Client: My target is a PqqD family protein from an unclassified Paenibacillus: MKNKINKHLIVYEEDEEIILLNLVDNKFFALDFISSIFWKQINLEKENKEIVDYISKQFEVTKEQVQKDLEIFLRDLKKSGVIITE

The starting nanobody is: QVQLQESGGGLVQPGGSLRLSCAASGDFDSSYTVGWYRQAPGHQRELVAVKRPGWSPIYTESVKGRFTISRDNARKMVYLQMNSLKPEDTAVYYCNAGPGGSGVIDISEYRYWGQGTQVTVSS

This is the structural model for those sequences.
């Protein structure tokens, strides 16, 4: 499963959180600490399974819970135009 | 809409303990990720602890083993138990909360922050 990042984003990190500005519609998206970890993994172009396995091990969270959280995160990013599915 | 109010800060000697409280009101529920941040004079705000539902708490390295984040969903309260306090823990402590997931149109609506409570550790 591949996630493609919109080329018209400004990415800014402040206070250990990431702020995204989508230049297409000028909307801001603030990622909390945990969501910023998901974002960084997506930017490494890992497949969703690889992201789930990594985060589950790193933070001692079940794969089922990480999968659920990642799916919600990706859905919200797609709805906002930050990422696109091809 | 969520409002957060911190309390429980104060002056304490090194090695002492404090318990910070954060009262939530409004649309706060058990699905929210909660956290504590702190800001010392001349420094940027830094993470202290974060608790996402279904996850073990995550702590910044300097407080591991000394601080514990917890919550009481029935009372809409978030807590930070601080033990073995050190002078470098001196800061204003902020509670924050946000819904699980992501995507915020307005950054002020994404994360709710309290007004802060001062913790001072000195002899």
């Amino acid at each position: 499963m591949k996630n493609k990042i919109n080329k018209h984003l400004i990415v800014y990190e402040e206070d250990e959180e990431i702020i995204l500005l989508n230049l297409v519609d000028n909307k801001f998206f603030a990622l909390d600490f945990i969501s910023s970890i998901f974002w960084k993994q997506i930017n490494l172009e890992k497949e969703n399974k690889e992201i789930v396995d990594y985060i589950s091990k790193q933070f001692e969270v079940t794969k089922e819970q990480v999968q659920k959280d990642l799916e919600i995160f990706l859905r919200d990013l797609k709805k906002s135009g930050v990422i696109i599915t091809e | 809409q969520v409002q957060l109010q911190e309390s429980g800060g104060g002056l304490v000697q090194p090695g002492g303990s404090l318990r910070l409280s954060c009262a939530a009101s409004g649309d706060f529920d058990s699905s929210y990720t909660v956290g504590w941040y702190r800001q010392a004079p001349g420094h940027q705000r830094e993470l202290v602890a974060v608790k996402r539902p279904g996850w073990s708490p995550i702590y910044t390295e300097s407080v591991k083993g000394r601080f514990t984040i917890s919550r009481d969903n029935a009372r809409k309260m978030v807590y930070l138990q601080m033990n073995s306090l050190k002078p470098e823990d001196t800061a204003v402590y902020y509670c924050n909360a946000g819904p699980g997931g992501s995507g915020v149109i307005d950054i002020s609506e994404y994360r709710y922050w309290g007004q802060g409570t001062q913790v001072t550790v000195s002899s």

How does it sit?

Consultant: The structures and binding effects here are all computed, not measured, and numbering is sequential along each chain. In CDR2, R52 forms salt bridges with target D32 and D69, while W55 nestles among target I34, F38, I55, F59 and V61 and hydrogen-bonds to D69. CDR3 meets target A30, D32 and F73, and the framework reaches target E17 and F33.

Client: What does the first step, R52F+G103Q+V104Y, do?

Consultant: It brings a large predicted loss. No reliable pose emerges. Phenylalanine cannot keep R52's salt bridges, a plausible cause, but the CDR3 mutations may also contribute.

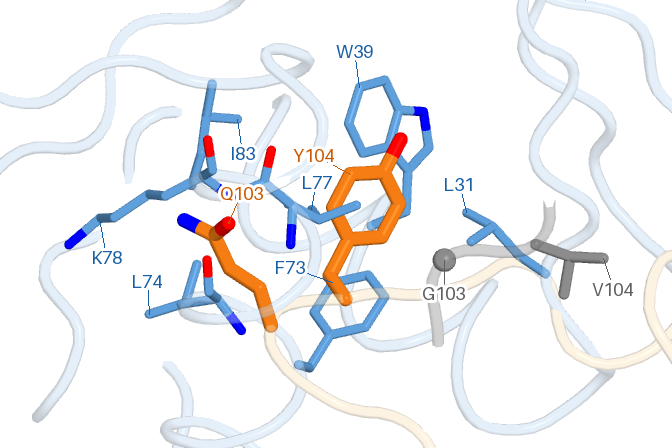
V104Y and G103Q overlaid on the earlier pose near target L31, F73 and L77, with old side chains gray, new ones orange and target residues blue. Only one of the repeated predictions is pictured each time, with dashes for its possible hydrogen bonds; only those that persist from model to model count as bonds in the text.

Client: And S102T, in CDR3?

Consultant: Predicted binding is essentially unchanged. Serine's packing against target F73 gives way to a threonine hydrogen bond with D76, apparently an even trade. The start remains the running best.

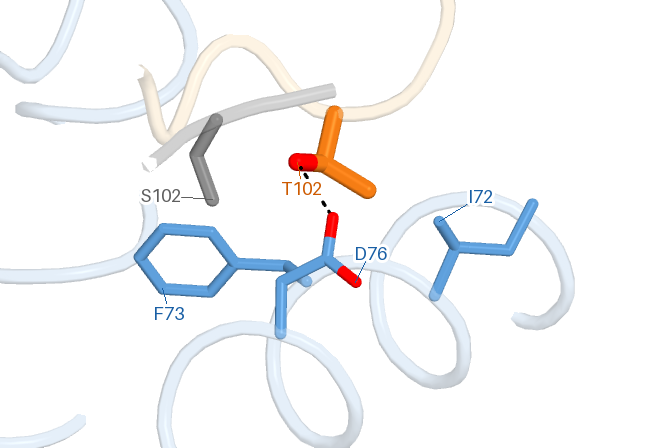
S102T by target I72, F73 and D76, with the old binder overlaid on the new pose.

Client: What about V34M+S56P+G98H, one in each CDR?

Consultant: The modelled interface improves greatly, making this the running best. Where G98 had no stable contact, histidine packs against target D32 and hydrogen-bonds to it. Binder M34 stays off the target, and P56, like serine, only grazes target F59, E60 and V61. H98 offers the most visible explanation, though the others could help by shaping the loops.

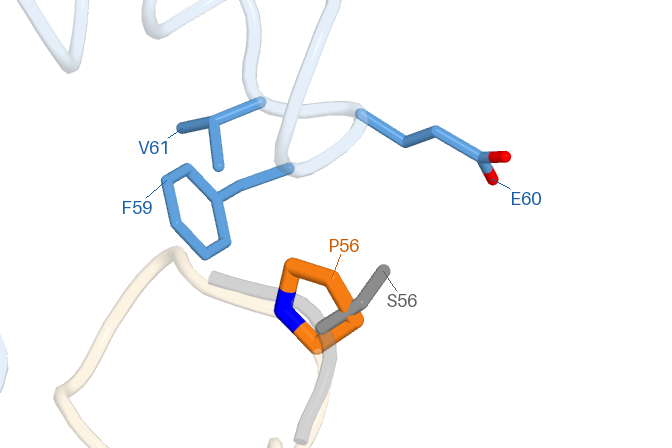
S56P beside target F59, E60 and V61.

Client: How does V50W+G101N+G103R fare on that design?

Consultant: It is computed to be unfavorable. W50 adds contact with target F33, N101 finds no steady partner, and R103 pairs with target D69. However, G103's backbone hydrogen bonds to target D32 and S35 disappear, which may outweigh the additions.

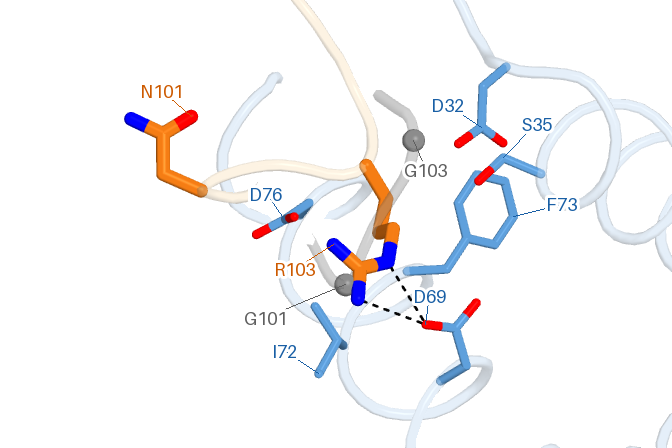
G103R and G101N with target D32, S35, D69 and I72.

Client: And W55P+G103A+I105L?

Consultant: The modelled interface deteriorates sharply. The pose shifts, and proline touches only target Q65, abandoning tryptophan's hydrophobic patch, probably the main cost. A103 reaches target F73, and L105 keeps the backbone bond to target A30.

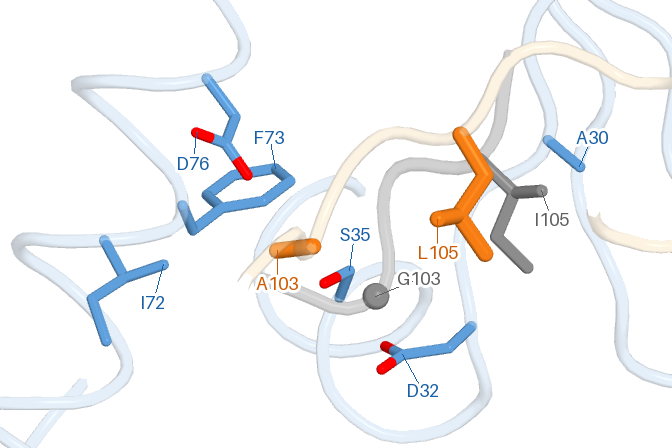
G103A and I105L with target A30, S35, F73 and D76.

Client: What does V50L do alone?

Consultant: It is expected to reduce affinity. Valine rests against target I34, whereas leucine only brushes F33 and I34, suggesting a poorer fit in this version of CDR2.

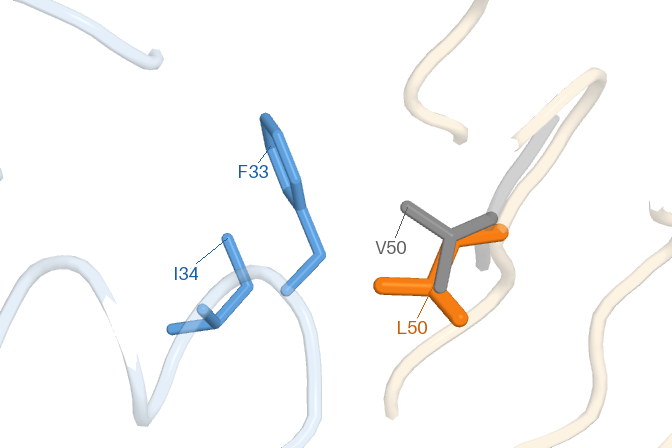
V50L beside target F33 and I34.

Client: And G103S, in CDR3?

Consultant: That gives a predicted loss. Serine gains contact with target F73 and a backbone bond to D76, but binder positions 103 and 52 both lose their bonds to target D32. Binder S102 also loses packing, and a small polar side chain may offer too little in return.

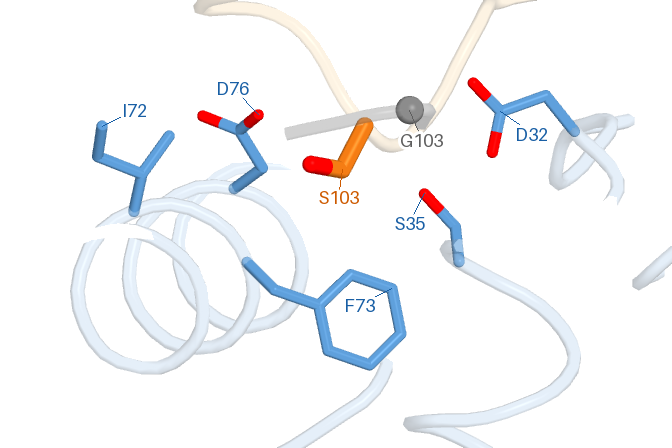
G103S among target D32, S35, F73 and D76.

Client: What about G103L?

Consultant: This is a predicted gain and becomes the running best. Leucine gives up the same bonds to target D32 as serine, and its backbone likewise bonds to S35 and D76, but its side chain covers target D69, I72 and F73. Burying more of that helix plausibly pays for the exchange. Binder G101 and V104 also gain backbone bonds to target R75 and D76, respectively.

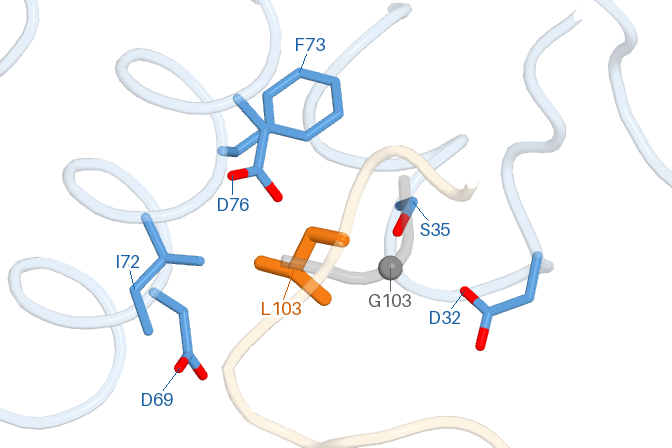
G103L among target S35, D69, I72, F73 and D76.

Client: From there, W55Y+L103Y+R111K?

Consultant: It is computed to be strongly unfavorable. Y55 loses tryptophan's reach to target F38 and I55, while Y103 extends to F38 and hydrogen-bonds to target D69, which loses its salt bridge with binder R52. K111 preserves the pairing with target E17, so the tyrosines seem the likelier causes.

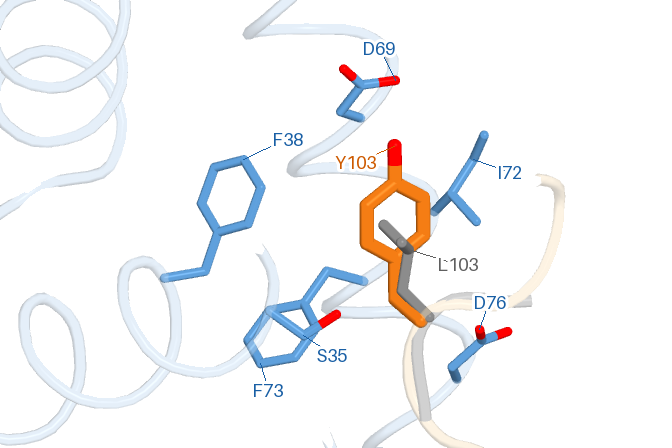
L103Y with target S35, F38, D69 and F73.

Client: And L103F by itself?

Consultant: The modelled interface deteriorates. Phenylalanine keeps leucine's contacts and adds packing against target S35 and F38, so the contacts don't explain it. The rigid ring may crowd the site.

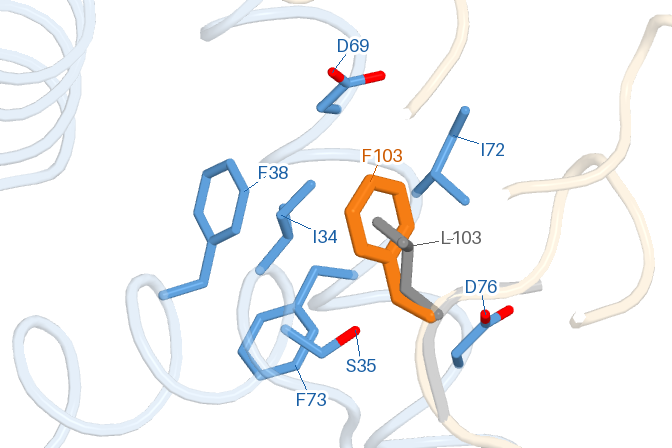
L103F with target S35, F38, I72 and F73.

Client: What happens with W55M+I58L+G100N?

Consultant: A large loss is predicted, with no dependable pose. Binder W55 and I58 previously covered hydrophobic surface around target I34, while G100 scarcely met target I72. That points toward CDR2, although this step cannot separate the mutations.

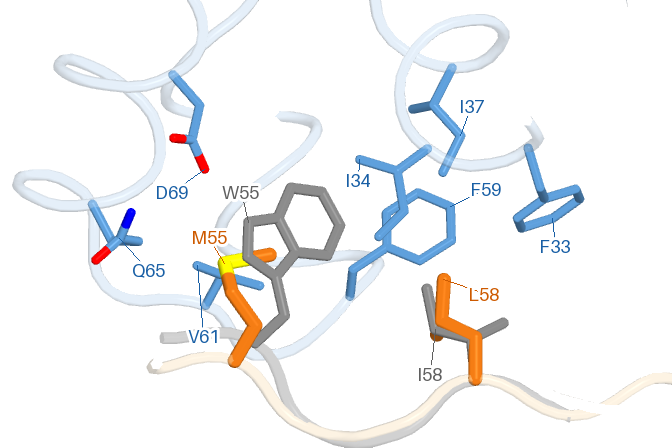
W55M and I58L overlaid on the earlier pose near target F33, I34, F59 and V61.

Client: And I58F?

Consultant: It is computed to be roughly neutral, so the running best stands. Isoleucine touches target F33 and I34, and phenylalanine keeps only F33. Binder V50 also shifts from target I34 to F33, so packing seems merely redistributed.

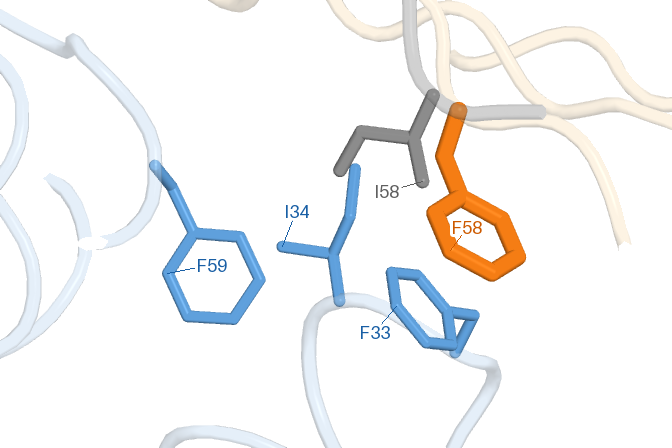
I58F near target F33, I34 and F59.

Client: How about G100F+G101E+V104K, all in CDR3?

Consultant: It is expected to reduce affinity greatly. V104 sat among target F29, L31, F73 and L77, a nonpolar pocket that probably disfavors a charge, and lysine only skims target F28 and F29. The pose moves, and although F100 gains packing, position 101 loses its backbone bond to target R75.

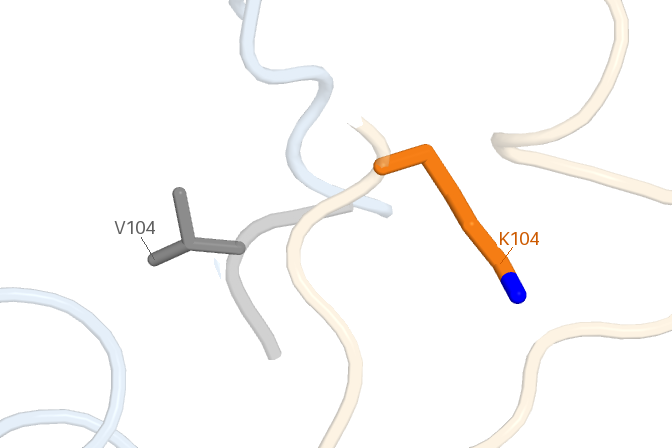
V104K with the old binder overlaid on the new pose and no target residue near enough to draw.

Client: And V50R+L103H+D106Y?

Consultant: That step is a large predicted loss. R50 trades packing against target I34 for a salt bridge with E17, H103 adds hydrogen bonds to target S35 and D69, and Y106 stays against target F29. Burying polar groups may cost more than the new bonds return, but no mutation is isolated.

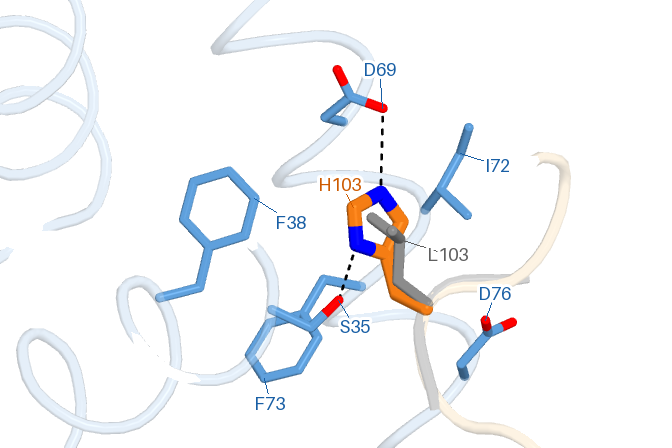
L103H among target S35, F38, D69 and F73.

Client: What does W55M do alone?

Consultant: The modelled interface deteriorates severely, and the nanobody cannot be placed with confidence. Methionine is hydrophobic but lacks the broad ring that spans target I34, F38 and F59 and the NH that bonds to D69. Hydrophobicity alone appears insufficient.

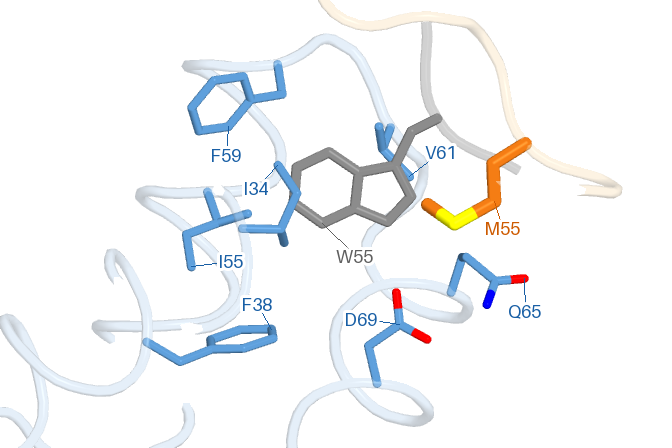
W55M with target I34, F38, I55, F59, V61 and D69.

Client: And V50L+I58F+Y110E?

Consultant: Together they are expected to enhance affinity, giving a new running best. L50 lies against target D32 and I34, and F58 against target E16 and F33. Binder I105 and R111 gain packing against target A30, while position 110 has no stable contact before or after. Since V50L alone was unfavorable on an earlier design and I58F neutral, the two may fit cooperatively, or E110 may act indirectly.

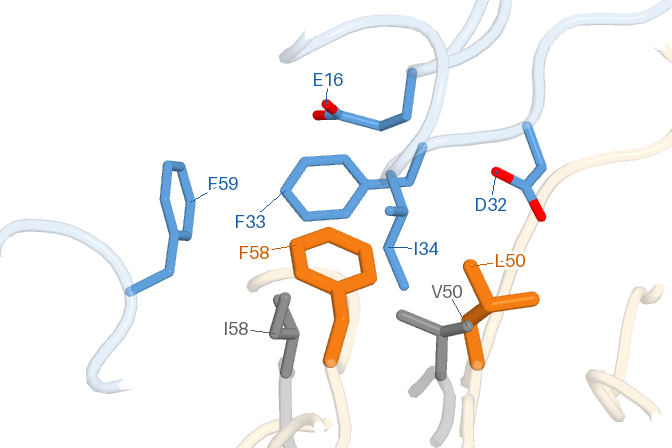
I58F and V50L with target E16, D32, F33 and I34.

Client: Which design is best overall?

Consultant: That one, a large predicted gain over the start, carrying V34M+V50L+S56P+I58F+G98H+G103L+Y110E: QVQLQESGGGLVQPGGSLRLSCAASGDFDSSYTMGWYRQAPGHQRELVALKRPGWPPFYTESVKGRFTISRDNARKMVYLQMNSLKPEDTAVYYCNAHPGGSLVIDISEERYWGQGTQVTVSS

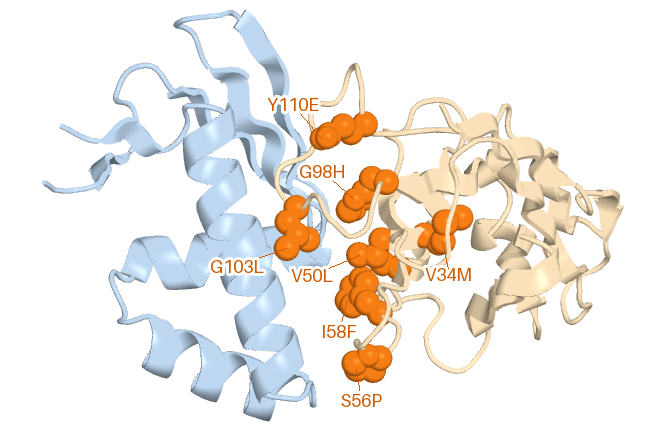
The final complex, with the target pale blue, the binder pale orange and mutated side chains as orange spheres.

Client: So what does this target want?

Consultant: The predictions favor well-fitted hydrophobic side chains bordered by partners for the target's acids. In CDR2, that means tryptophan at 55, with L50 and F58 together around target F33 and I34. In CDR3, they favor leucine at 103 over glycine, serine or phenylalanine. V104 fills a nonpolar pocket, and the backbones of I105 and I107 pair with the target strand at A30 and F28. Binder R52, H98 and R111 meet target D69, D32 and E17, respectively, though their individual worth is untested.

Avoid replacing W55 or putting a ring at 103. On weaker evidence from combined mutations, also avoid removing R52 or placing a charge at 50 or 104. Extra contacts alone do not guarantee a predicted gain.